# Reading a minibinder's interface with the ATP synthase epsilon chain

The target was the chloroplastic ATP synthase epsilon chain from Cryptophyceae: MALHINIIAPDRTVWDANAEEVILPSSTGQLGILRGHAPLLTALDIGVMRVRIEKDWTPIVLMGGFAEVENDELTILVNGAEEGSKINKDEAEKELEEMTMRFNEATSSKERIQATQNLRKARARVQAASA

The starting design was an 80-residue minibinder: RRRWRVGEPGTPEETKDAAALFRRIYRAMAREFGLDEDLINNVPDEPEPLMAFFMRQVPKIARREREQARREGRGGRRRR

The predicted pose of the binder on its target:
Amino acid sequence: MALHINIIAPDRTVWDANAEEVILPSSTGQLGILRGHAPLLTALDIGVMRVRIEKDWTPIVLMGGFAEVENDELTILVNGAEEGSKINKDEAEKELEEMTMRFNEATSSKERIQATQNLRKARARVQAASA
Amino acid sequence: RRRWRVGEPGTPEETKDAAALFRRIYRAMAREFGLDEDLINNVPDEPEPLMAFFMRQVPKIARREREQARREGRGGRRRR
Repeated sequence: MALHINIIAPDRTVWDANAEEVILPSSTGQLGILRGHAPLLTALDIGVMRVRIEKDWTPIVLMGGFAEVENDELTILVNGAEEGSKINKDEAEKELEEMTMRFNEATSSKERIQATQNLRKARARVQAASA
Repeated sequence: RRRWRVGEPGTPEETKDAAALFRRIYRAMAREFGLDEDLINNVPDEPEPLMAFFMRQVPKIARREREQARREGRGGRRRR
């Protein structure tokens, strides 16, 4: 029996898979989930989720959200999700450069908070596209 | 090869389960972190509006979760 994964995002209603292992970007750090994991509910940072099916790892960018584990079912509620294989690496690298520039140009505290989040998204997308 | 299906909608049951899950998770977190449980009652019973509402609560919940982790003394790797 495997870990059942459901990802629910506003721009995609459902993503569904069976996996042996998942590594999540929890707000408290990296969180590994295997079959038999105790019940858990955790907030997710902007970052890269990694899913293992047999020996193959698939990176998925998560735009923040929550995860719930119960009875070998992993449900992920996220603002957005993007599979690494669908990310254009050249575009992601250019976006990272642009977000880095905007971060360096930000002057107010609110501008820096938003720029930091955008930078995290851009970094995650490059990481996921780079396999 | 079915780890992600671009552009494929969920089944009607998956969509209904998602809406119920959003409401259940929000209410559980509202009770744990002292948020107003009633606010979600005014949100349409659709995944996208529920998700948008829920995501506006995320920073408060993440802060409280980090405080709980410090209280428990967990500092090392988190693998389960």

The site lay across the target's strands and adjoining loops. Binder helix 1 rested on target L41, F66, T75 and L77 and formed a salt bridge with E68. Helix 3 ran from target P10, past G65 and F66, to a polar patch around S27, T28 and T42. The binder's N-terminal loop lay beside target W15.

Every structure and binding outcome here was computed, and none was measured. Each variant made one substitution in the incumbent, the best design up to that point, and was compared with it.

## The helices over target V78 and L77

Where M55Y was made, the binder's predicted affinity held about steady. In helix 3, M55 had nestled against target G65, V78 and N79, whereas the bulkier tyrosine met target Q117. Binder F22 took over a contact with target V78 that binder M51 lost, and binder Y26 reached target F66. These exchanges may have balanced out, and the starting design remained the incumbent.

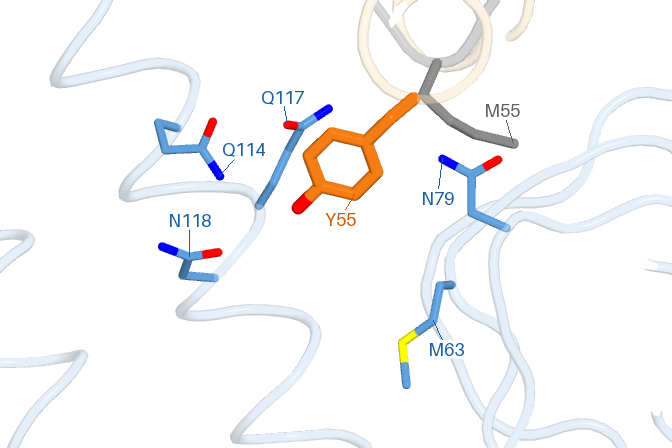
M55Y near target N79, Q114 and Q117, with the old binder laid onto the new pose, the old side chain gray, the new one orange and target residues blue. Here and below, any dashes link polar atoms that lie close in one sampled model; some don't hold up in repeat predictions, and the text doesn't count them.

F22N was predicted to be neutral for binding and was not kept. The small, polar asparagine in helix 1 still touched target L77, as the phenylalanine had. Elsewhere, binder R3 gained a salt bridge to target D16, and binder P47 met target D11. In this background, the aromatic ring appeared dispensable.

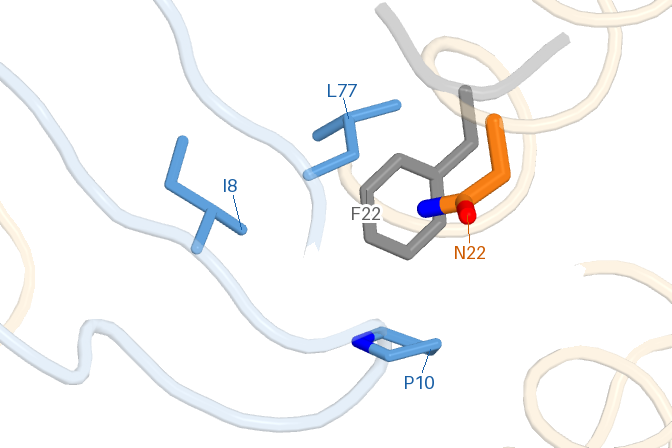
F22N beside target I8, P10 and L77.

## The end of helix 3 and the tail

The E65K mutant showed greatly diminished binding in the predictions and was dropped. Binder E65 had hydrogen-bonded to target S27, T42 and the backbone of A43 while resting against T28 and T42. With lysine, the binder could not be placed reliably on the target. A carboxylate accepts hydrogen bonds and lysine's amine donates them, so the substitution probably dismantled this network.

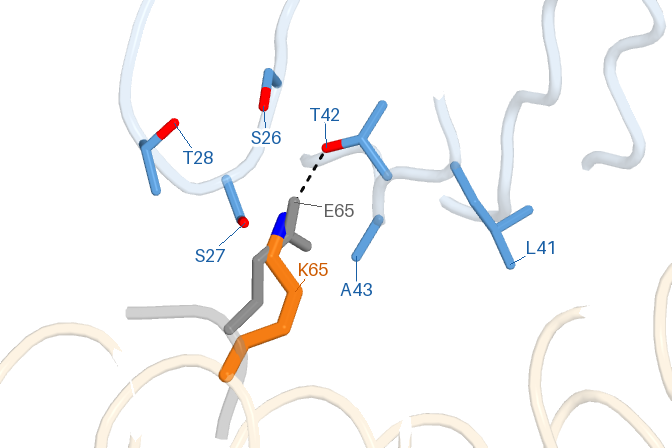
E65K with target S27, T28, T42 and A43.

For the E65R variant, predicted binding deteriorated sharply, and it too was dropped. Again, no dependable bound arrangement emerged. Arginine is a versatile hydrogen-bond donor, but it shares lysine's positive charge and seemed no better able to stand in for glutamate at target S27, T42 and A43.

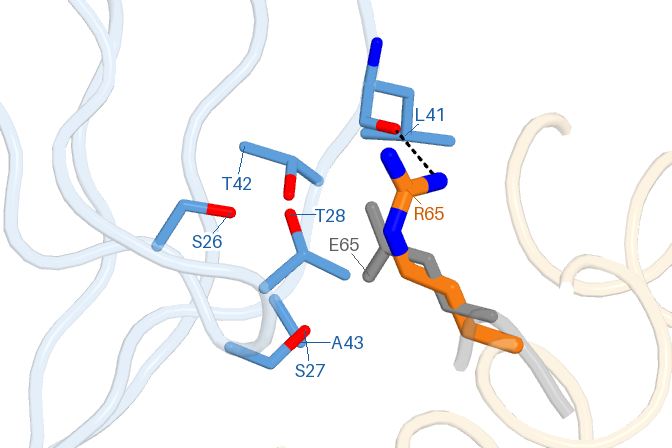
E65R with target S27, T28, T42 and A43.

The predictions placed R79K level with the incumbent, which stayed. R79, in the binder's C-terminal tail, had only grazed target G32, and the lysine found no lasting partner. Exchanging one positive side chain for another at the fringe presumably put little at stake.

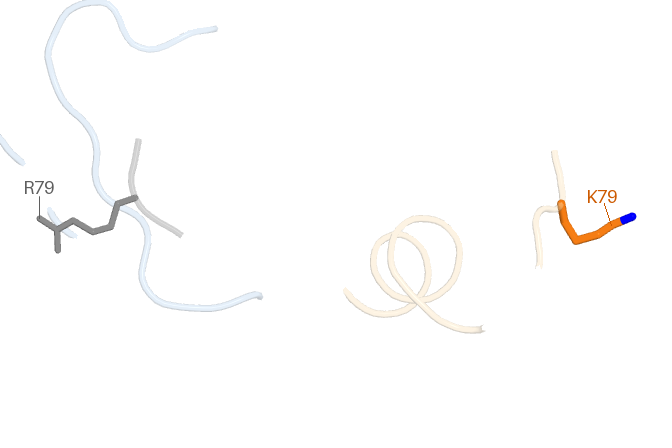
R79K, with the old binder laid onto the new pose and no target residue close enough to draw.

## Around target F66 and the P10 loop

In the F54M variant, the modelled interaction with the target was greatly strengthened, making this the new incumbent. In helix 3, F54 had leaned on target F66 and L77, and methionine kept only F66. Elsewhere, binder G10 gained a backbone-to-backbone hydrogen bond with target D11, and binder I25 and A28 reached target T75 and L41, respectively, although binder W4 left target A81. The slimmer, more flexible side chain may have let the rest of the binder settle more closely.

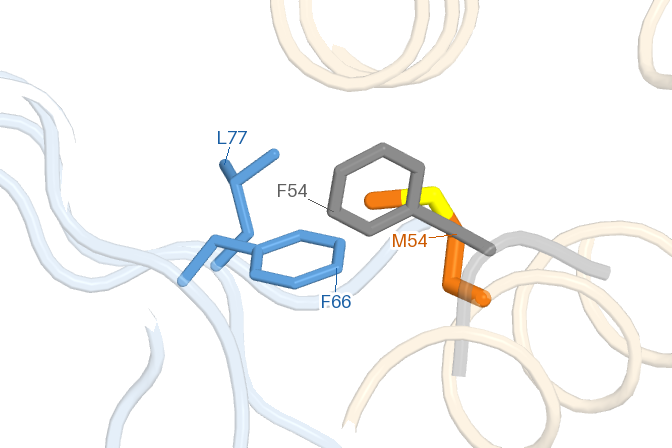
F54M with target F66 and L77.

With T15K added, expected affinity was preserved, and the incumbent stood. T15 in helix 1 had merely brushed target P10 and D11, and lysine made no persistent contact. Binder M51 and M55 gained packing while binder A18 and P47 lost their contacts with that target loop, apparently an even trade.

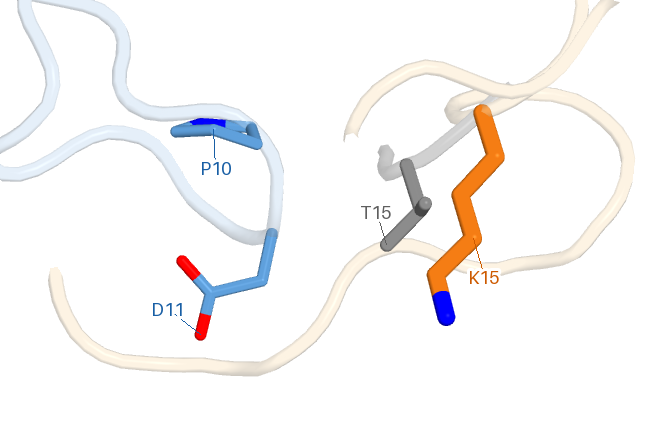
T15K near target P10 and D11.

## The polar patch and the strand at target I8

E65D was computed to be unfavorable for binding and was discarded. Aspartate kept the negative charge and the contact with target T28, but lost the hydrogen bonds to S27, T42 and the A43 backbone. Being one methylene shorter, it probably could not span the gap. Together with the lysine and arginine variants, this suggested that the position needed both a carboxylate and the reach to deliver it.

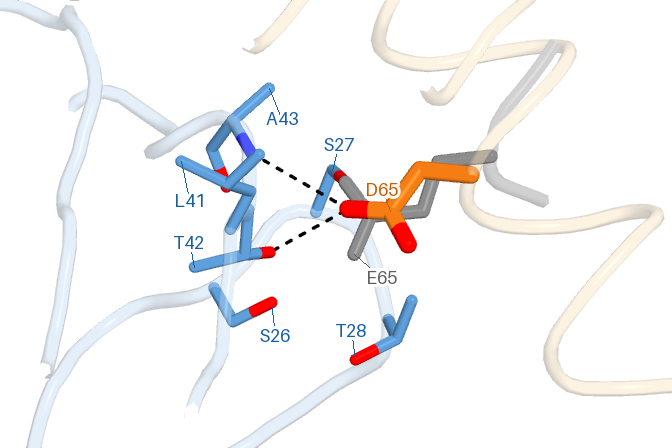
E65D with target S27, T28, T42 and A43.

The E8Y mutant left predicted binding about the same and was not adopted. In the binder's N-terminal loop, E8 had skimmed target D11 and R12, while tyrosine lay against the hydrophobic target I8 in a shifted pose. Binder R5 gained a salt bridge to target D16, but losses, including the backbone bond between binder G10 and target D11, may have cancelled the benefit.

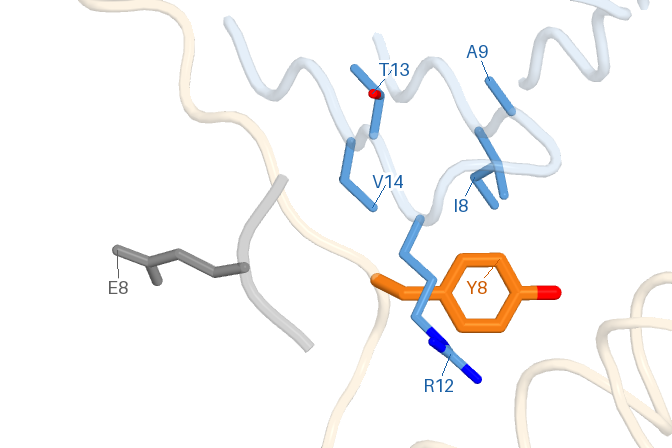
E8Y near target I8, R12 and T13, with the old binder laid onto the new pose.

## The face of helix 1

For the M29L variant, modelled binding declined, so methionine stayed. Both side chains touched target L41, T42 and F66, and elsewhere the binder gained packing on target V14 and F66 while losing some on D11. These contacts did not explain the decline. Branched leucine may simply have fitted the surface less well than unbranched methionine.

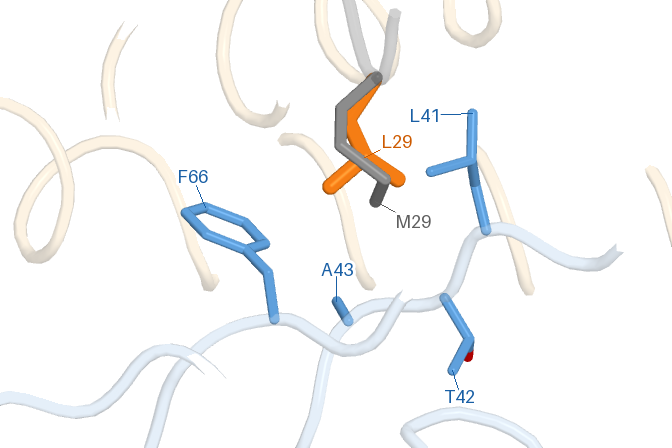
M29L against target L41, T42 and F66.

The predictions put F22D below the incumbent, and it was set aside. In the incumbent, binder F22 covered target A9, P10 and L77. Aspartate held no stable contact, and the binder adopted a different pose. Since uncharged asparagine had been tolerated, the likely cost was placing a charge against a nonpolar patch. The asparagine variant lacked F54M, however, so the comparison was imperfect.

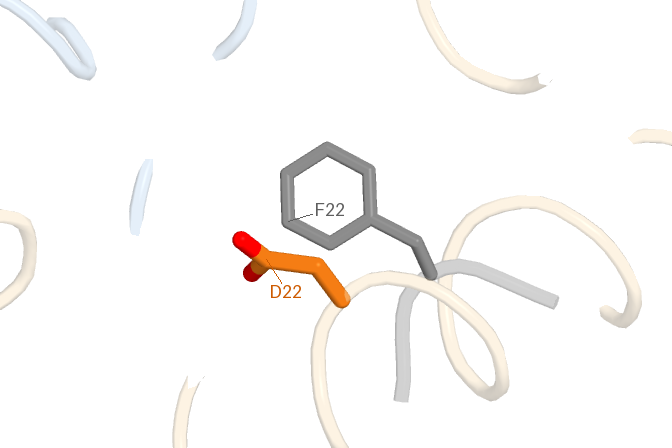
F22D, with the old binder laid onto the new pose and no target residue near enough to show.

In the L21V variant, the predicted interaction was preserved, and the incumbent kept its leucine. Binder L21 had made only glancing contact with target I8 and L77, whereas valine sat against I8. Binder W4 and M54 also reached target A81 and L77, respectively. Either aliphatic side chain seemed adequate here.

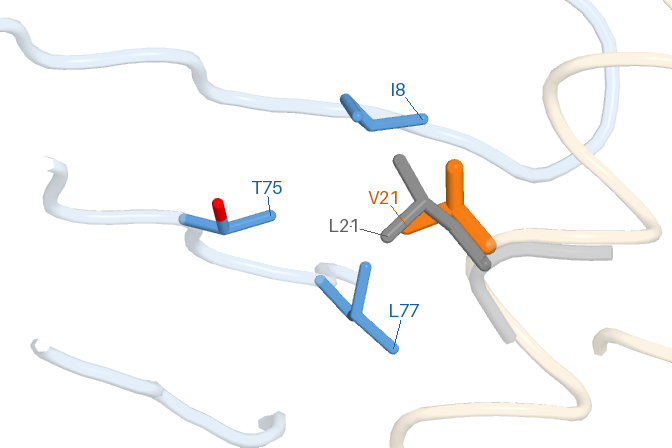
L21V with target I8, T75 and L77.

## The binder's N-terminal loop

Where R1Y was made, computed affinity barely moved, and the substitution was not retained. The binder's first residue had lightly touched target H4, A17 and N18, and tyrosine was similarly loose beside D16 and A17. Contacts came and went elsewhere, but the terminal side chain itself probably contributed little.

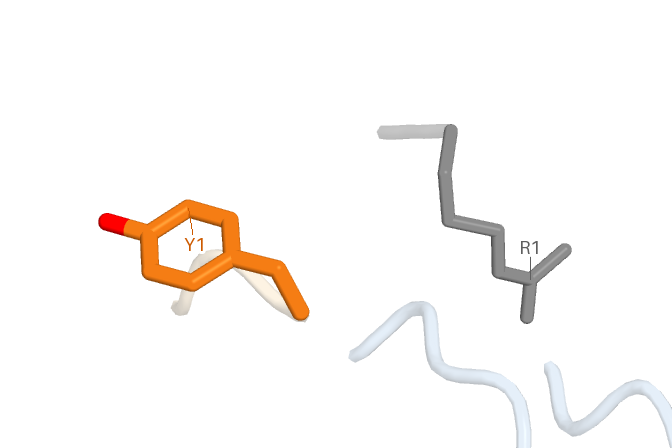
R1Y, with the old binder laid onto the new pose and no target residue within drawing distance.

G10Y was predicted to be favorable for binding and joined F54M in the incumbent. Glycine had offered only its backbone hydrogen bond to target D11. Tyrosine kept that bond, lay against target P10, D11 and R12, and added hydrogen bonds to the backbone of target A9 and R12. A flat ring tipped with a hydroxyl plausibly suited a loop offering both a packing surface and exposed backbone groups. Among other shifts, binder E32 and F33 reached target L41, while binder A18 left target P10.

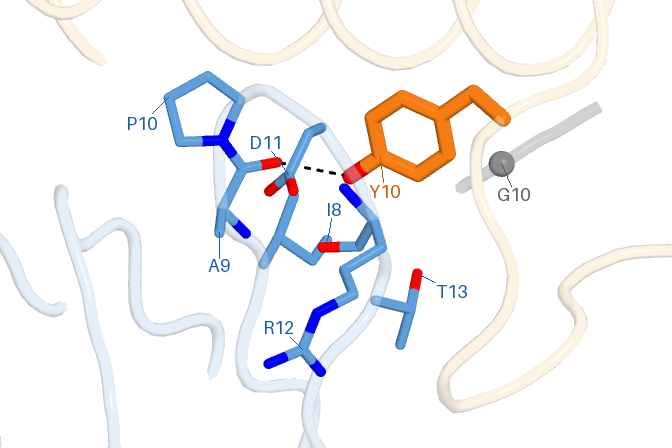
G10Y with target A9, P10, D11 and R12.

## Helix 3 beside target A43 to D45

The V58H mutant showed enhanced binding in the predictions and became the incumbent, carrying F54M and G10Y with it. Valine had touched only target F66. Histidine kept that contact, extended to target A43 and G65, and hydrogen-bonded to the backbone of L44 and G65. Its ring likely suited this boundary between nonpolar surface and exposed backbone, where valine could offer packing alone.

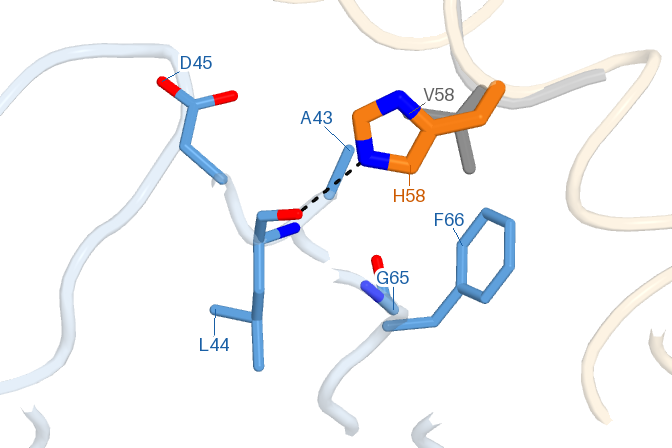
V58H among target A43, L44, G65 and F66.

For the A62R variant, expected binding persisted essentially unchanged, and so did the incumbent. Binder A62 had scarcely reached target S27 and A43. Arginine rested on S27 and formed a salt bridge with target D45, while binder M55 lost contact with target G64. The cost of desolvating and ordering a long, charged side chain may have absorbed what the salt bridge offered.

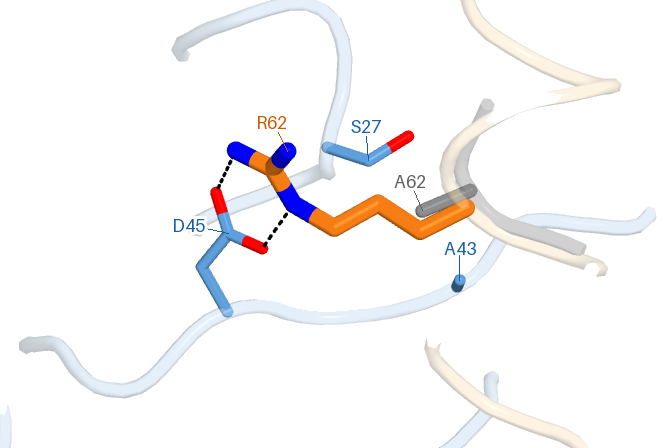
A62R with target S27, A43 and D45.

## What this target wants from a binder

The best design combined G10Y/F54M/V58H and was predicted to bind far better than the start: RRRWRVGEPYTPEETKDAAALFRRIYRAMAREFGLDEDLINNVPDEPEPLMAFMMRQHPKIARREREQARREGRGGRRRR

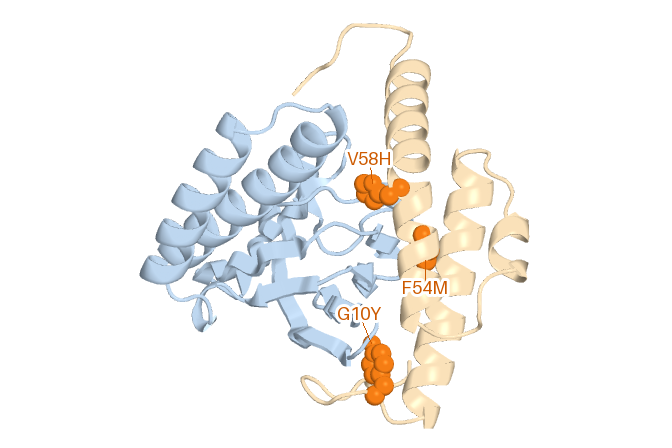
The whole final complex, with the target pale blue, the binder pale orange and side chains that differ from the start as orange spheres.

The predictions favored a hydrophobic center over target L41, F66 and L77, with flexible methionine preferred to phenylalanine at binder position 54 and to leucine at 29. Binder I25, M51 and M55 filled out this surface, and position 21 accepted leucine or valine.

Around that center, they favored side chains that could both pack and hydrogen-bond to the target's backbone: binder Y10 at target A9 to R12, binder H58 at target L44 and G65, and binder E65 at the patch formed by target S27, T42 and A43.

The changes to avoid, by these predictions, were reversing the charge or shortening the side chain at binder position 65, placing aspartate at 22, and putting leucine at 29. The substitutions tried at peripheral binder positions 1, 8, 15, 62 and 79 made little computed difference, even when they added a salt bridge.